# Redesigning a minibinder against RsfS

The target is ribosomal silencing factor RsfS from an unclassified Bacteroidota bacterium. The binding site is a face of its beta sheet, bordered by loops and a helical stretch.

Target sequence: MAERKAADITVLDLRSADGGVADFFVLATGASDRQIRAVARAVEKHVEETLGEAPWRTEGKEHLQWVVLDYVNVVAHVFSRKKREYYDLERLWGDADIEEVPDEAGAAAVELLQSEGRAAQ

Starting 80-residue minibinder: PTAEEGALMVKEGMERLARASKLPREEAIEIAKEMIEELNEAIEEYEEAVKETGDKELAFELMMLKVLRWLAERMLRRLQ

The two are predicted to dock like this:
């Protein structure tokens, strides 16, 4: 087993807040600039290949400390460890829901986007 | 403007946005509008400072201020 918690993937369910900015945040961590870029690219690639969608808006790819990929109802955030701890979105958005870590953040984003029609029930 | 001040603005802004998301709709709309106006001014200041200095830490905070504005705009659109 070579698993080393390289991605620390967490899903925040924001649907209980009337003023929520999205339905879900997907938070991931990269240990280096290269890993942050790789995670962000993997999310984009997986969502594109599976759903045919590109992000509506992206930010942070030039700095690789906090990358935001906006898919409207699902927003992926790829942080450095330092920035994830500093901004602490898990604490701010109030949901303590820690989801099982899939192999890729893109798989989590796709699953949530696919589930949106049924999540309202 | 400094990178430390920008980081604090982003952190406090995220806290304000999270609190606003739990308020009644009309109050959240007003807070989002106020935040967007404040962020527009801050972004303008940071854009000038980054252009003048080329400071990479300022550029990162400028980008995060834009992310915060983006989220506030998103909240406003979802509530309206």

All structures and binding effects here are inferred by computation, not observed in an experiment.

The binder docks through helices 1 and 3. Helix 1 lies along target Tyr86, Tyr87, Leu92 and Trp93, while helix 3 crosses the sheet and reaches the loop around target Val21. Each round modifies the best design so far, called the parent.

## 1. Trp70→Arg

Binder Trp70, on helix 3, rests against target Arg57, Thr58, Glu59 and Val68 and hydrogen-bonds to target Asp70. With Trp70→Arg, the binder is predicted to grip the target far better, and this variant becomes the parent.

The arginine forms salt bridges with target Glu59 and Asp70. Matching these acids probably outweighs both the lost aromatic packing and the nearby positive charge of target Arg57.

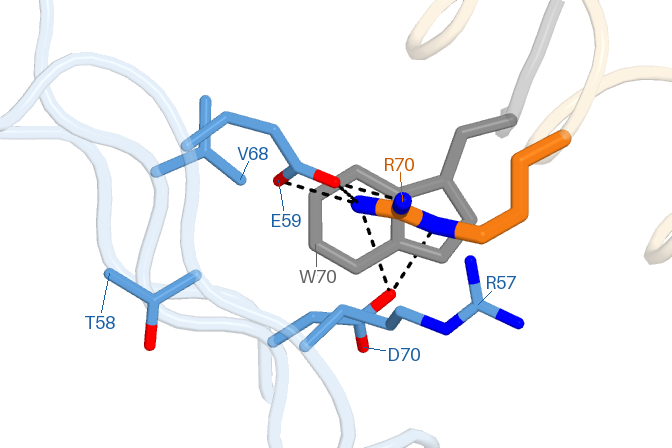
Binder Trp70→Arg, with the old side chain in gray, the new one in orange, and target Arg57, Glu59, Val68 and Asp70 in blue. Dashes in these pictures mark polar contacts in a single prediction; the discussion ignores those that don't recur across predictions.

## 2. Ala7→Ile

Binder Ala7, on helix 1, sits against target Tyr86. For the Ala7→Ile variant, predicted affinity falls relative to the parent, so alanine stays.

Isoleucine touches the same tyrosine and finds no new partner. The contacts don't explain the loss, though a branched side chain may fit this spot less comfortably.

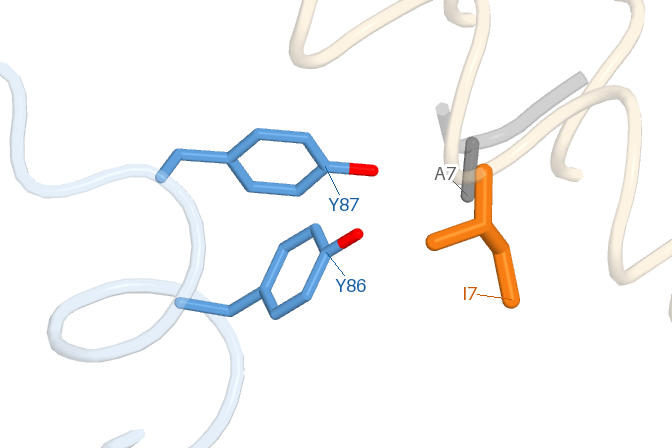
Binder Ala7→Ile beside target Tyr86 and Tyr87.

## 3. Arg74→Leu

Binder Arg74, on helix 3, pairs with target Asp70, hydrogen-bonds to the backbone of target Val72 and leans on target Val21. Versus the parent, Arg74→Leu is predicted to bind far worse, and it is dropped.

The variant cannot be placed reliably on the target, so there are no new contacts to interpret. Leucine's side chain offers neither charge nor hydrogen bonding, which plausibly accounts for the loss.

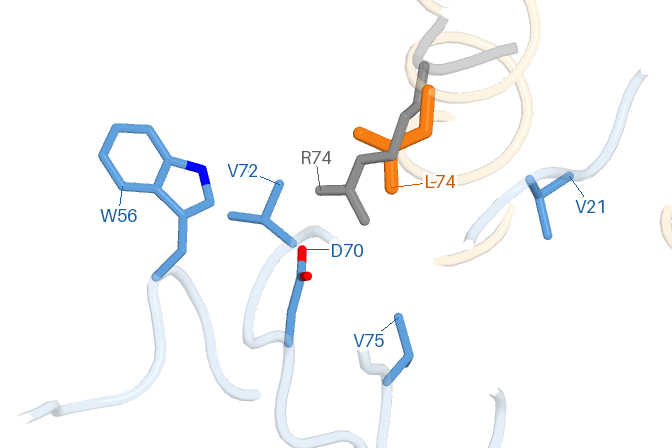
Binder Arg74→Leu with target Val21, Asp70 and Val72.

## 4. Glu15→Gln and Arg70→Gln

Binder Glu15, on helix 1, pairs with target Arg91 and touches target Leu92, while binder Arg70 bridges target Glu59 and Asp70. Changing both to glutamine is predicted to leave a poorer binder, and the parent stands.

Gln15 still touches target Leu92, and Gln70 meets target Trp56 and hydrogen-bonds to target Arg57. Neither keeps a salt bridge. That is the likely cost, but it can't be divided between the substitutions.

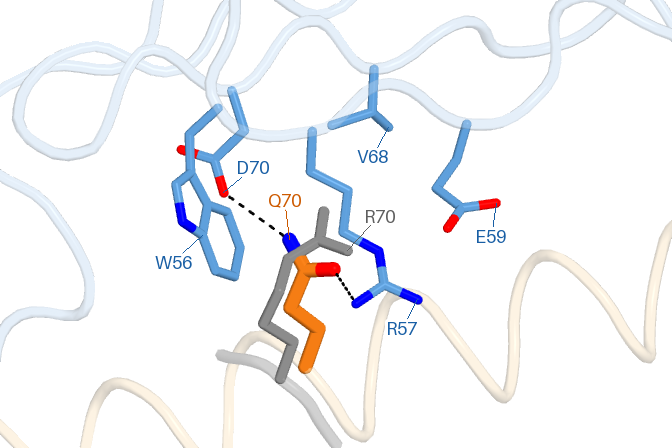
Binder Arg70→Gln among target Trp56, Arg57, Glu59 and Asp70.

## 5. Glu15→Phe and Arg70→Gln

Binder Glu15, the partner of target Arg91, now becomes phenylalanine, while glutamine again replaces binder Arg70 beside the sheet's acids. The modelled interface is likely far worse than the parent's, so neither is kept.

Phe15 touches target Leu92, Gln70 hydrogen-bonds to target Arg57, and the salt bridges are again missing. Since round 4 shares Gln70, the steeper drop suggests that position 15 tolerates a bulky ring less well than a polar side chain.

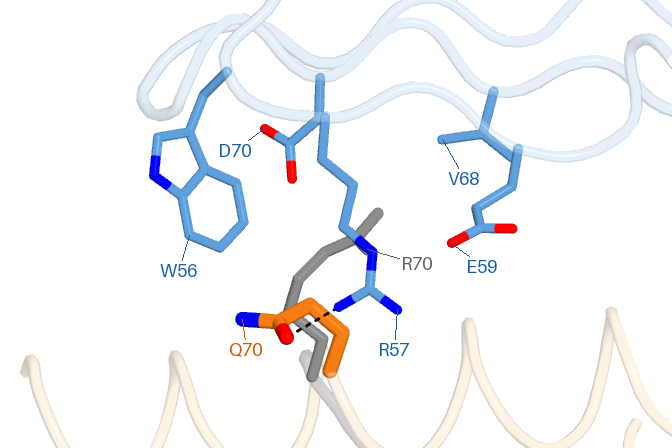
Binder Arg70→Gln with target Arg57, Glu59, Val68 and Asp70.

## 6. Met14→Phe and Arg70→Met

Binder Met14, on helix 1, lies against target Trp66, and binder Arg70 holds target Glu59 and Asp70. With Met14→Phe and Arg70→Met, the binder is expected to grip the target worse, and the pair is set aside.

Phe14 contacts target Trp66 and Leu89, while Met70 only rests on target Arg57. Lost charge pairing is a reasonable suspect, although this round alone can't separate the substitutions.

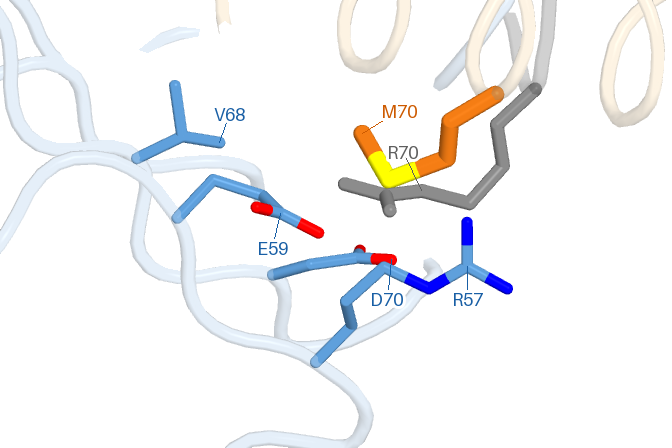
Binder Arg70→Met near target Arg57, Glu59 and Asp70.

## 7. Leu71→Met and Arg74→Ala

On helix 3, binder Leu71 and Arg74 both touch target Val21, and the arginine also engages target Asp70 and the Val72 backbone. With Leu71→Met and Arg74→Ala, computed affinity decreases, so the parent is retained.

Met71 extends to target Phe25 and Trp93. Ala74 keeps only the contact with target Val21, and binder Arg70 loses its bridge to target Glu59. The added packing apparently cannot make up for the thinner polar network.

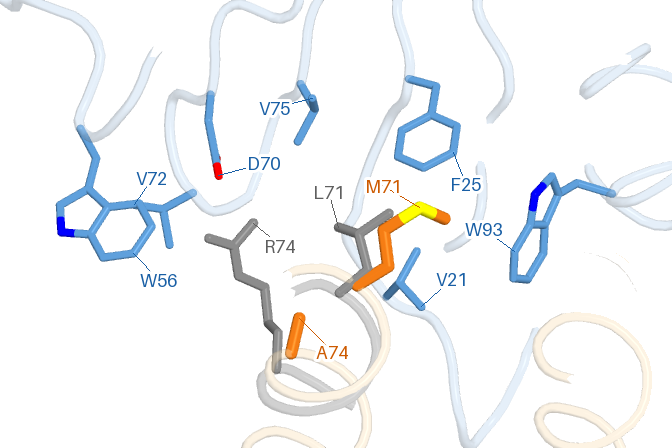
Binder Leu71→Met and Arg74→Ala with target Val21, Phe25, Asp70 and Trp93.

## 8. Arg70→Met

Here methionine replaces binder Arg70, the partner of target Glu59 and Asp70, with no other change. Versus the parent, it is predicted to bind worse, and arginine stays.

Met70 lies against target Arg57 and Asp70 but cannot form salt bridges. Methionine is also long and flexible, so arginine's charged tip seems to be what matters. This substitution could explain round 6 without any harm from Phe14.

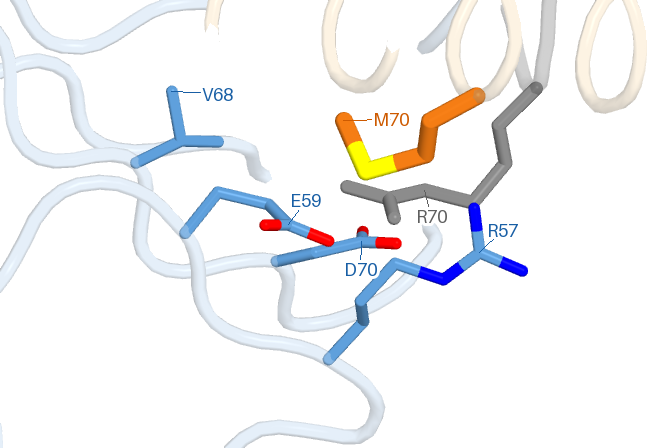
Binder Arg70→Met with target Arg57, Glu59, Val68 and Asp70.

## 9. Ala59→Ser and Leu71→Tyr

On helix 3, binder Ala59 only grazes target His63, and binder Leu71 contacts target Val21. Together, Ala59→Ser and Leu71→Tyr are predicted to make a better binder, and both pass into the new parent.

Ser59 hydrogen-bonds to target His63, as does the backbone of binder Phe60. Tyr71 keeps target Val21, adds Phe25 and hydrogen-bonds to target His77. Elsewhere, binder Glu61 gains a hydrogen bond to target Tyr87, while binder Lys22 loses a salt bridge to target Asp95. Each new hydroxyl plausibly suits its neighboring histidine, so neither substitution gets sole credit.

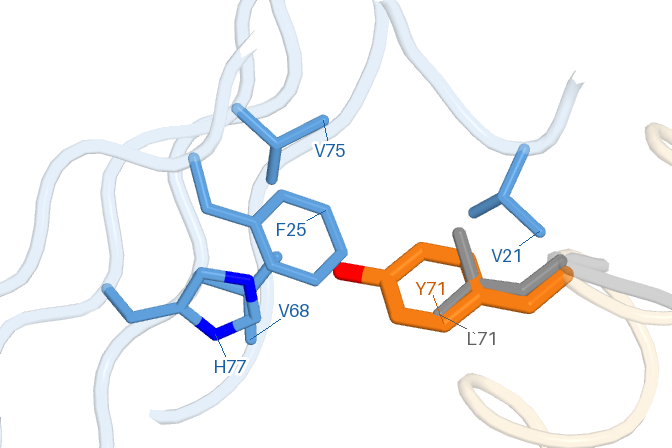
Binder Leu71→Tyr beside target Val21, Phe25 and His77.

## 10. Arg77→Glu

Binder Arg77, on helix 3, has no lasting contact with the target. The computed interface for Arg77→Glu is likely worse than the parent's, and the substitution is discarded.

Glu77 makes no steady contact either, and binder Lys22 even regains target Asp95, so the contacts don't explain the result. One possibility is longer-range repulsion from the target's acidic residues.

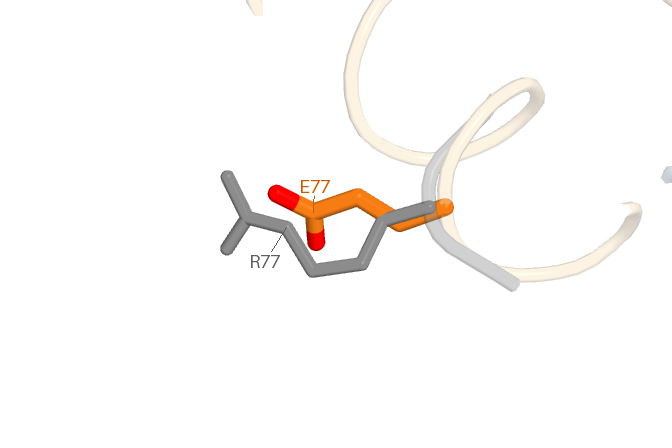
Binder Arg77→Glu, with no target residue close enough to draw.

## 11. Arg70→Trp and Tyr71→Leu

Binder Arg70 pairs with target Glu59 and Asp70, and binder Tyr71 meets target Val21, Phe25 and His77. With the starting tryptophan and leucine restored, the binder is predicted to grip far worse, so the parent holds.

Trp70 rests on target Arg57 and Asp70 without salt bridges, and Leu71 reaches only target Val21. The missing polar contacts probably matter, in line with rounds 1 and 9, but each reversal's share is unknown.

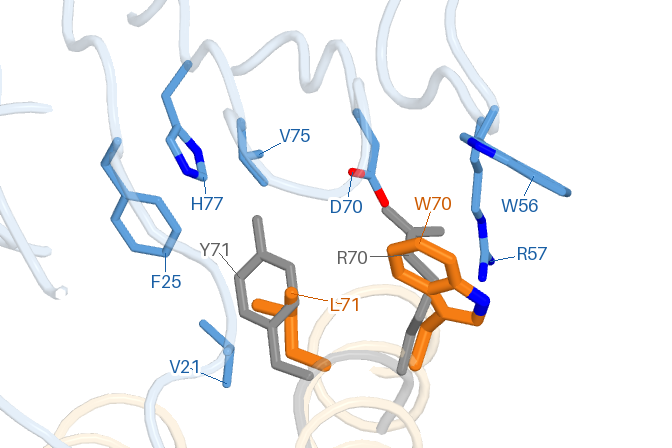
Binder Arg70→Trp and Tyr71→Leu with target Val21, Phe25, Arg57, Asp70 and His77.

## 12. Met14→Phe and Met64→Pro

Binder Met14 on helix 1 and Met64 on helix 3 both contact target Trp66, and Met14 also touches target Leu89. For Met14→Phe with Met64→Pro, predicted affinity drops below the parent's, and neither carries forward.

Both new residues still meet target Trp66, and Phe14 adds target Tyr87. However, binder Phe60 loses its packing against target Trp66 and its hydrogen bond to target His63, and binder Glu61 loses its bond to target Tyr87. The larger ring or proline's backbone constraint could be displacing these neighbors.

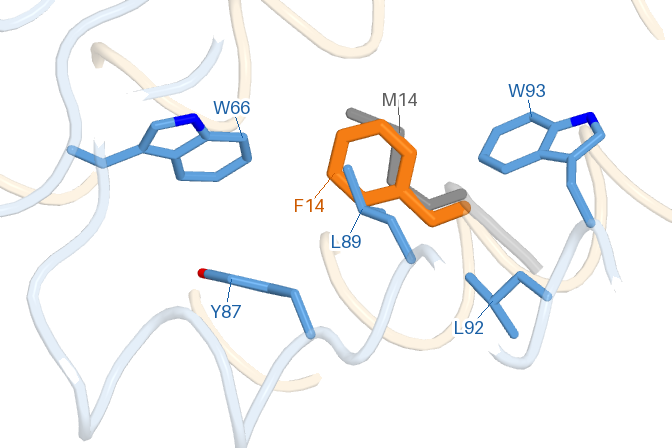
Binder Met14→Phe among target Trp66, Tyr87 and Leu89.

## 13. Val67→Asn and Arg78→Tyr

On helix 3, binder Val67 sits against target Glu59, and binder Arg78 hydrogen-bonds to the backbone of target Gly20. Versus the parent, Val67→Asn with Arg78→Tyr is expected to bind far worse, and the pair is rejected.

Asn67 merely brushes target Val68. Tyr78 lies along target Asp18 to Gly20 and hydrogen-bonds to Asp18 instead. Binder Ser21 and Phe60 lose backbone hydrogen bonds to the target, suggesting a broader shift that either substitution could cause.

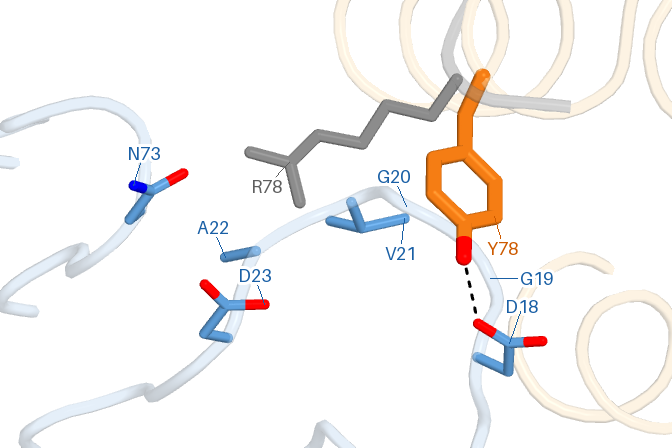
Binder Arg78→Tyr by the target loop from Asp18 to Asp23.

## 14. Arg70→Glu

Binder Arg70 pairs with target Glu59 and Asp70 but also sits near the like-charged target Arg57. Reversing its charge with Arg70→Glu is predicted to leave a poorer binder, and the parent is unchanged.

Glu70 does form a salt bridge with target Arg57 and touches target Trp56. It gives up the acidic partners and may repel them, so this mixed patch seems on balance to prefer a positive charge.

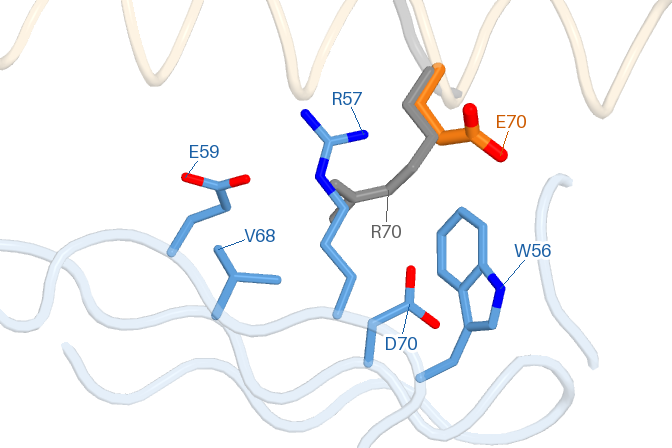
Binder Arg70→Glu with target Trp56, Arg57, Glu59 and Asp70.

## 15. Glu61→Ile

Binder Glu61, on helix 3, hydrogen-bonds to target Tyr87. The modelled interface for Glu61→Ile is likely better than the parent's, and this variant takes over as parent.

Ile61 makes only glancing contact with target Tyr87, so new contacts don't explain the gain. Perhaps stripping water from the glutamate costs more than its hydrogen bond repays, or the binder benefits from less negative charge.

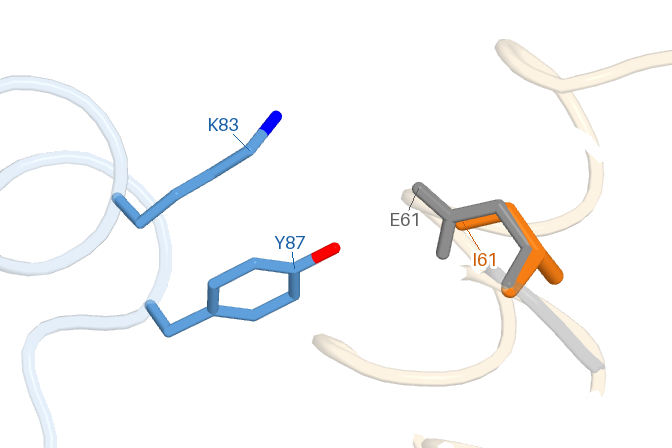
Binder Glu61→Ile near target Lys83 and Tyr87.

## 16. Met64→Pro

Binder Met64 rests against target Trp66. With Met64→Pro alone, the binder is predicted to grip the target about the same, and methionine is retained.

Proline keeps that contact, and binder Val10 and Met63 now also reach target Trp66, perhaps compensating for the shorter side chain. This tolerance is unusual in a helix. It points toward Phe14, or the combination, as the problem in round 12, although the parent has since changed.

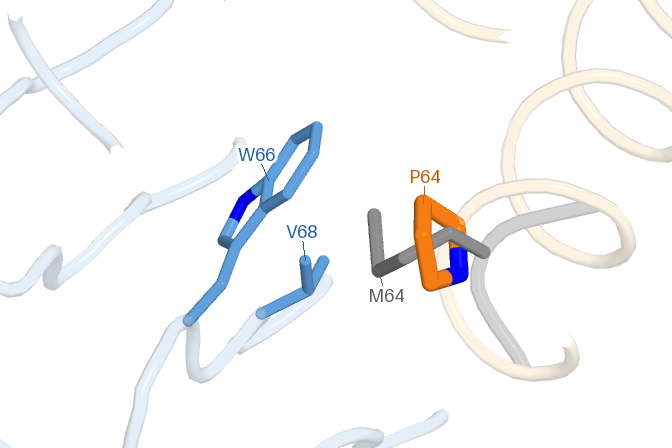
Binder Met64→Pro beside target Trp66 and Val68.

## 17. Ile31→Thr and Ala32→Leu

Binder Ile31 and Ala32 lie on helix 2, with no persistent target contacts. For Ile31→Thr with Ala32→Leu, computed affinity roughly matches that of the parent, which stays in place.

Neither new residue engages the target. Binder Met75 gains contact with target Gly20 and Val21, while binder Leu17 and Ser21 lose contacts, and these shifts may offset each other.

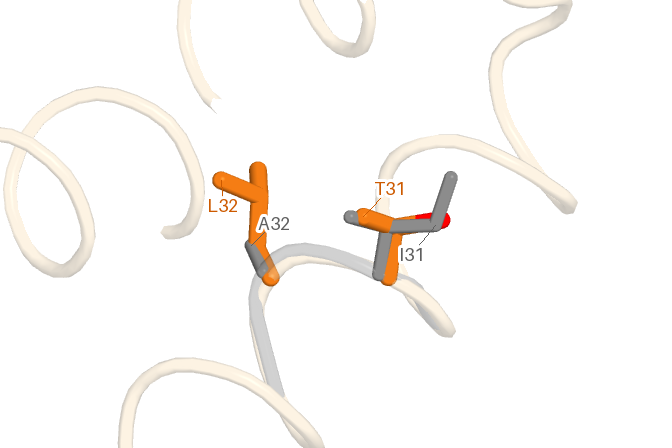
Binder Ile31→Thr and Ala32→Leu, with no target residue near enough to show.

## 18. Ala32→Leu and Lys51→Ala

Binder Ala32 and Lys51, both on helix 2, sit outside the interface. Versus the parent, Ala32→Leu with Lys51→Ala is predicted to bind about equally well, and the pair is not adopted.

Both positions remain clear of the target, which probably explains the indifference. Again, binder Met75 gains contacts around target Val21 while binder Leu17 and Ser21 give some up.

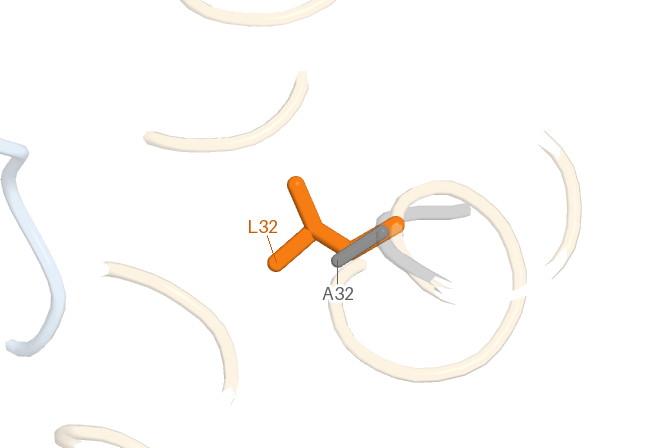
Binder Ala32→Leu, with no target residue in drawing range.

## The resulting design

The best design overall comes from round 15 and carries Ala59→Ser, Glu61→Ile, Trp70→Arg and Leu71→Tyr. It is predicted to bind far better than the starting design, and its interface is modelled with confidence.

Final sequence: PTAEEGALMVKEGMERLARASKLPREEAIEIAKEMIEELNEAIEEYEEAVKETGDKELSFILMMLKVLRRYAERMLRRLQ

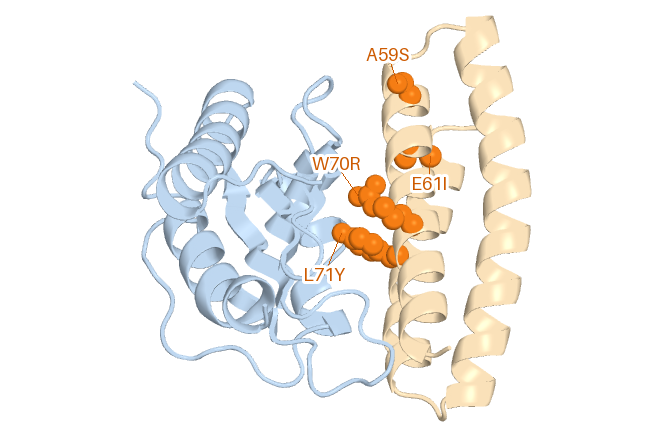
The final complex, with the target in pale blue, the binder in pale orange and side chains that differ from the start as orange spheres.

## What RsfS wants from a binder

The predictions favor arginines at binder positions 70 and 74, on helix 3. Arg70 pairs with target Glu59 and Asp70, and is preferred to tryptophan, methionine or glutamate. Arg74 shares target Asp70 and bonds to nearby backbone. Binder Tyr71 and Ser59 are favored as a pair, offering hydroxyls to target His77 and His63, and binder position 61 does better with isoleucine than glutamate.

Around these polar contacts, the models place hydrophobic binder Met14, Phe60 and Met64 against target Trp66, with proline tolerated at 64. On helix 1, they prefer alanine to isoleucine at position 7. Binder Glu15, Val67 and Arg78 also look worth keeping, though the evidence comes only from paired substitutions.

The predictions argue against removing the positive charge at binder positions 70 and 74 or placing glutamate at 77, and more tentatively against phenylalanine at 14 or 15. The helix 2 substitutions tried make little predicted difference. What this site appears to reward is side chains that complement its charges and hydrogen-bonding groups while preserving the surrounding packing.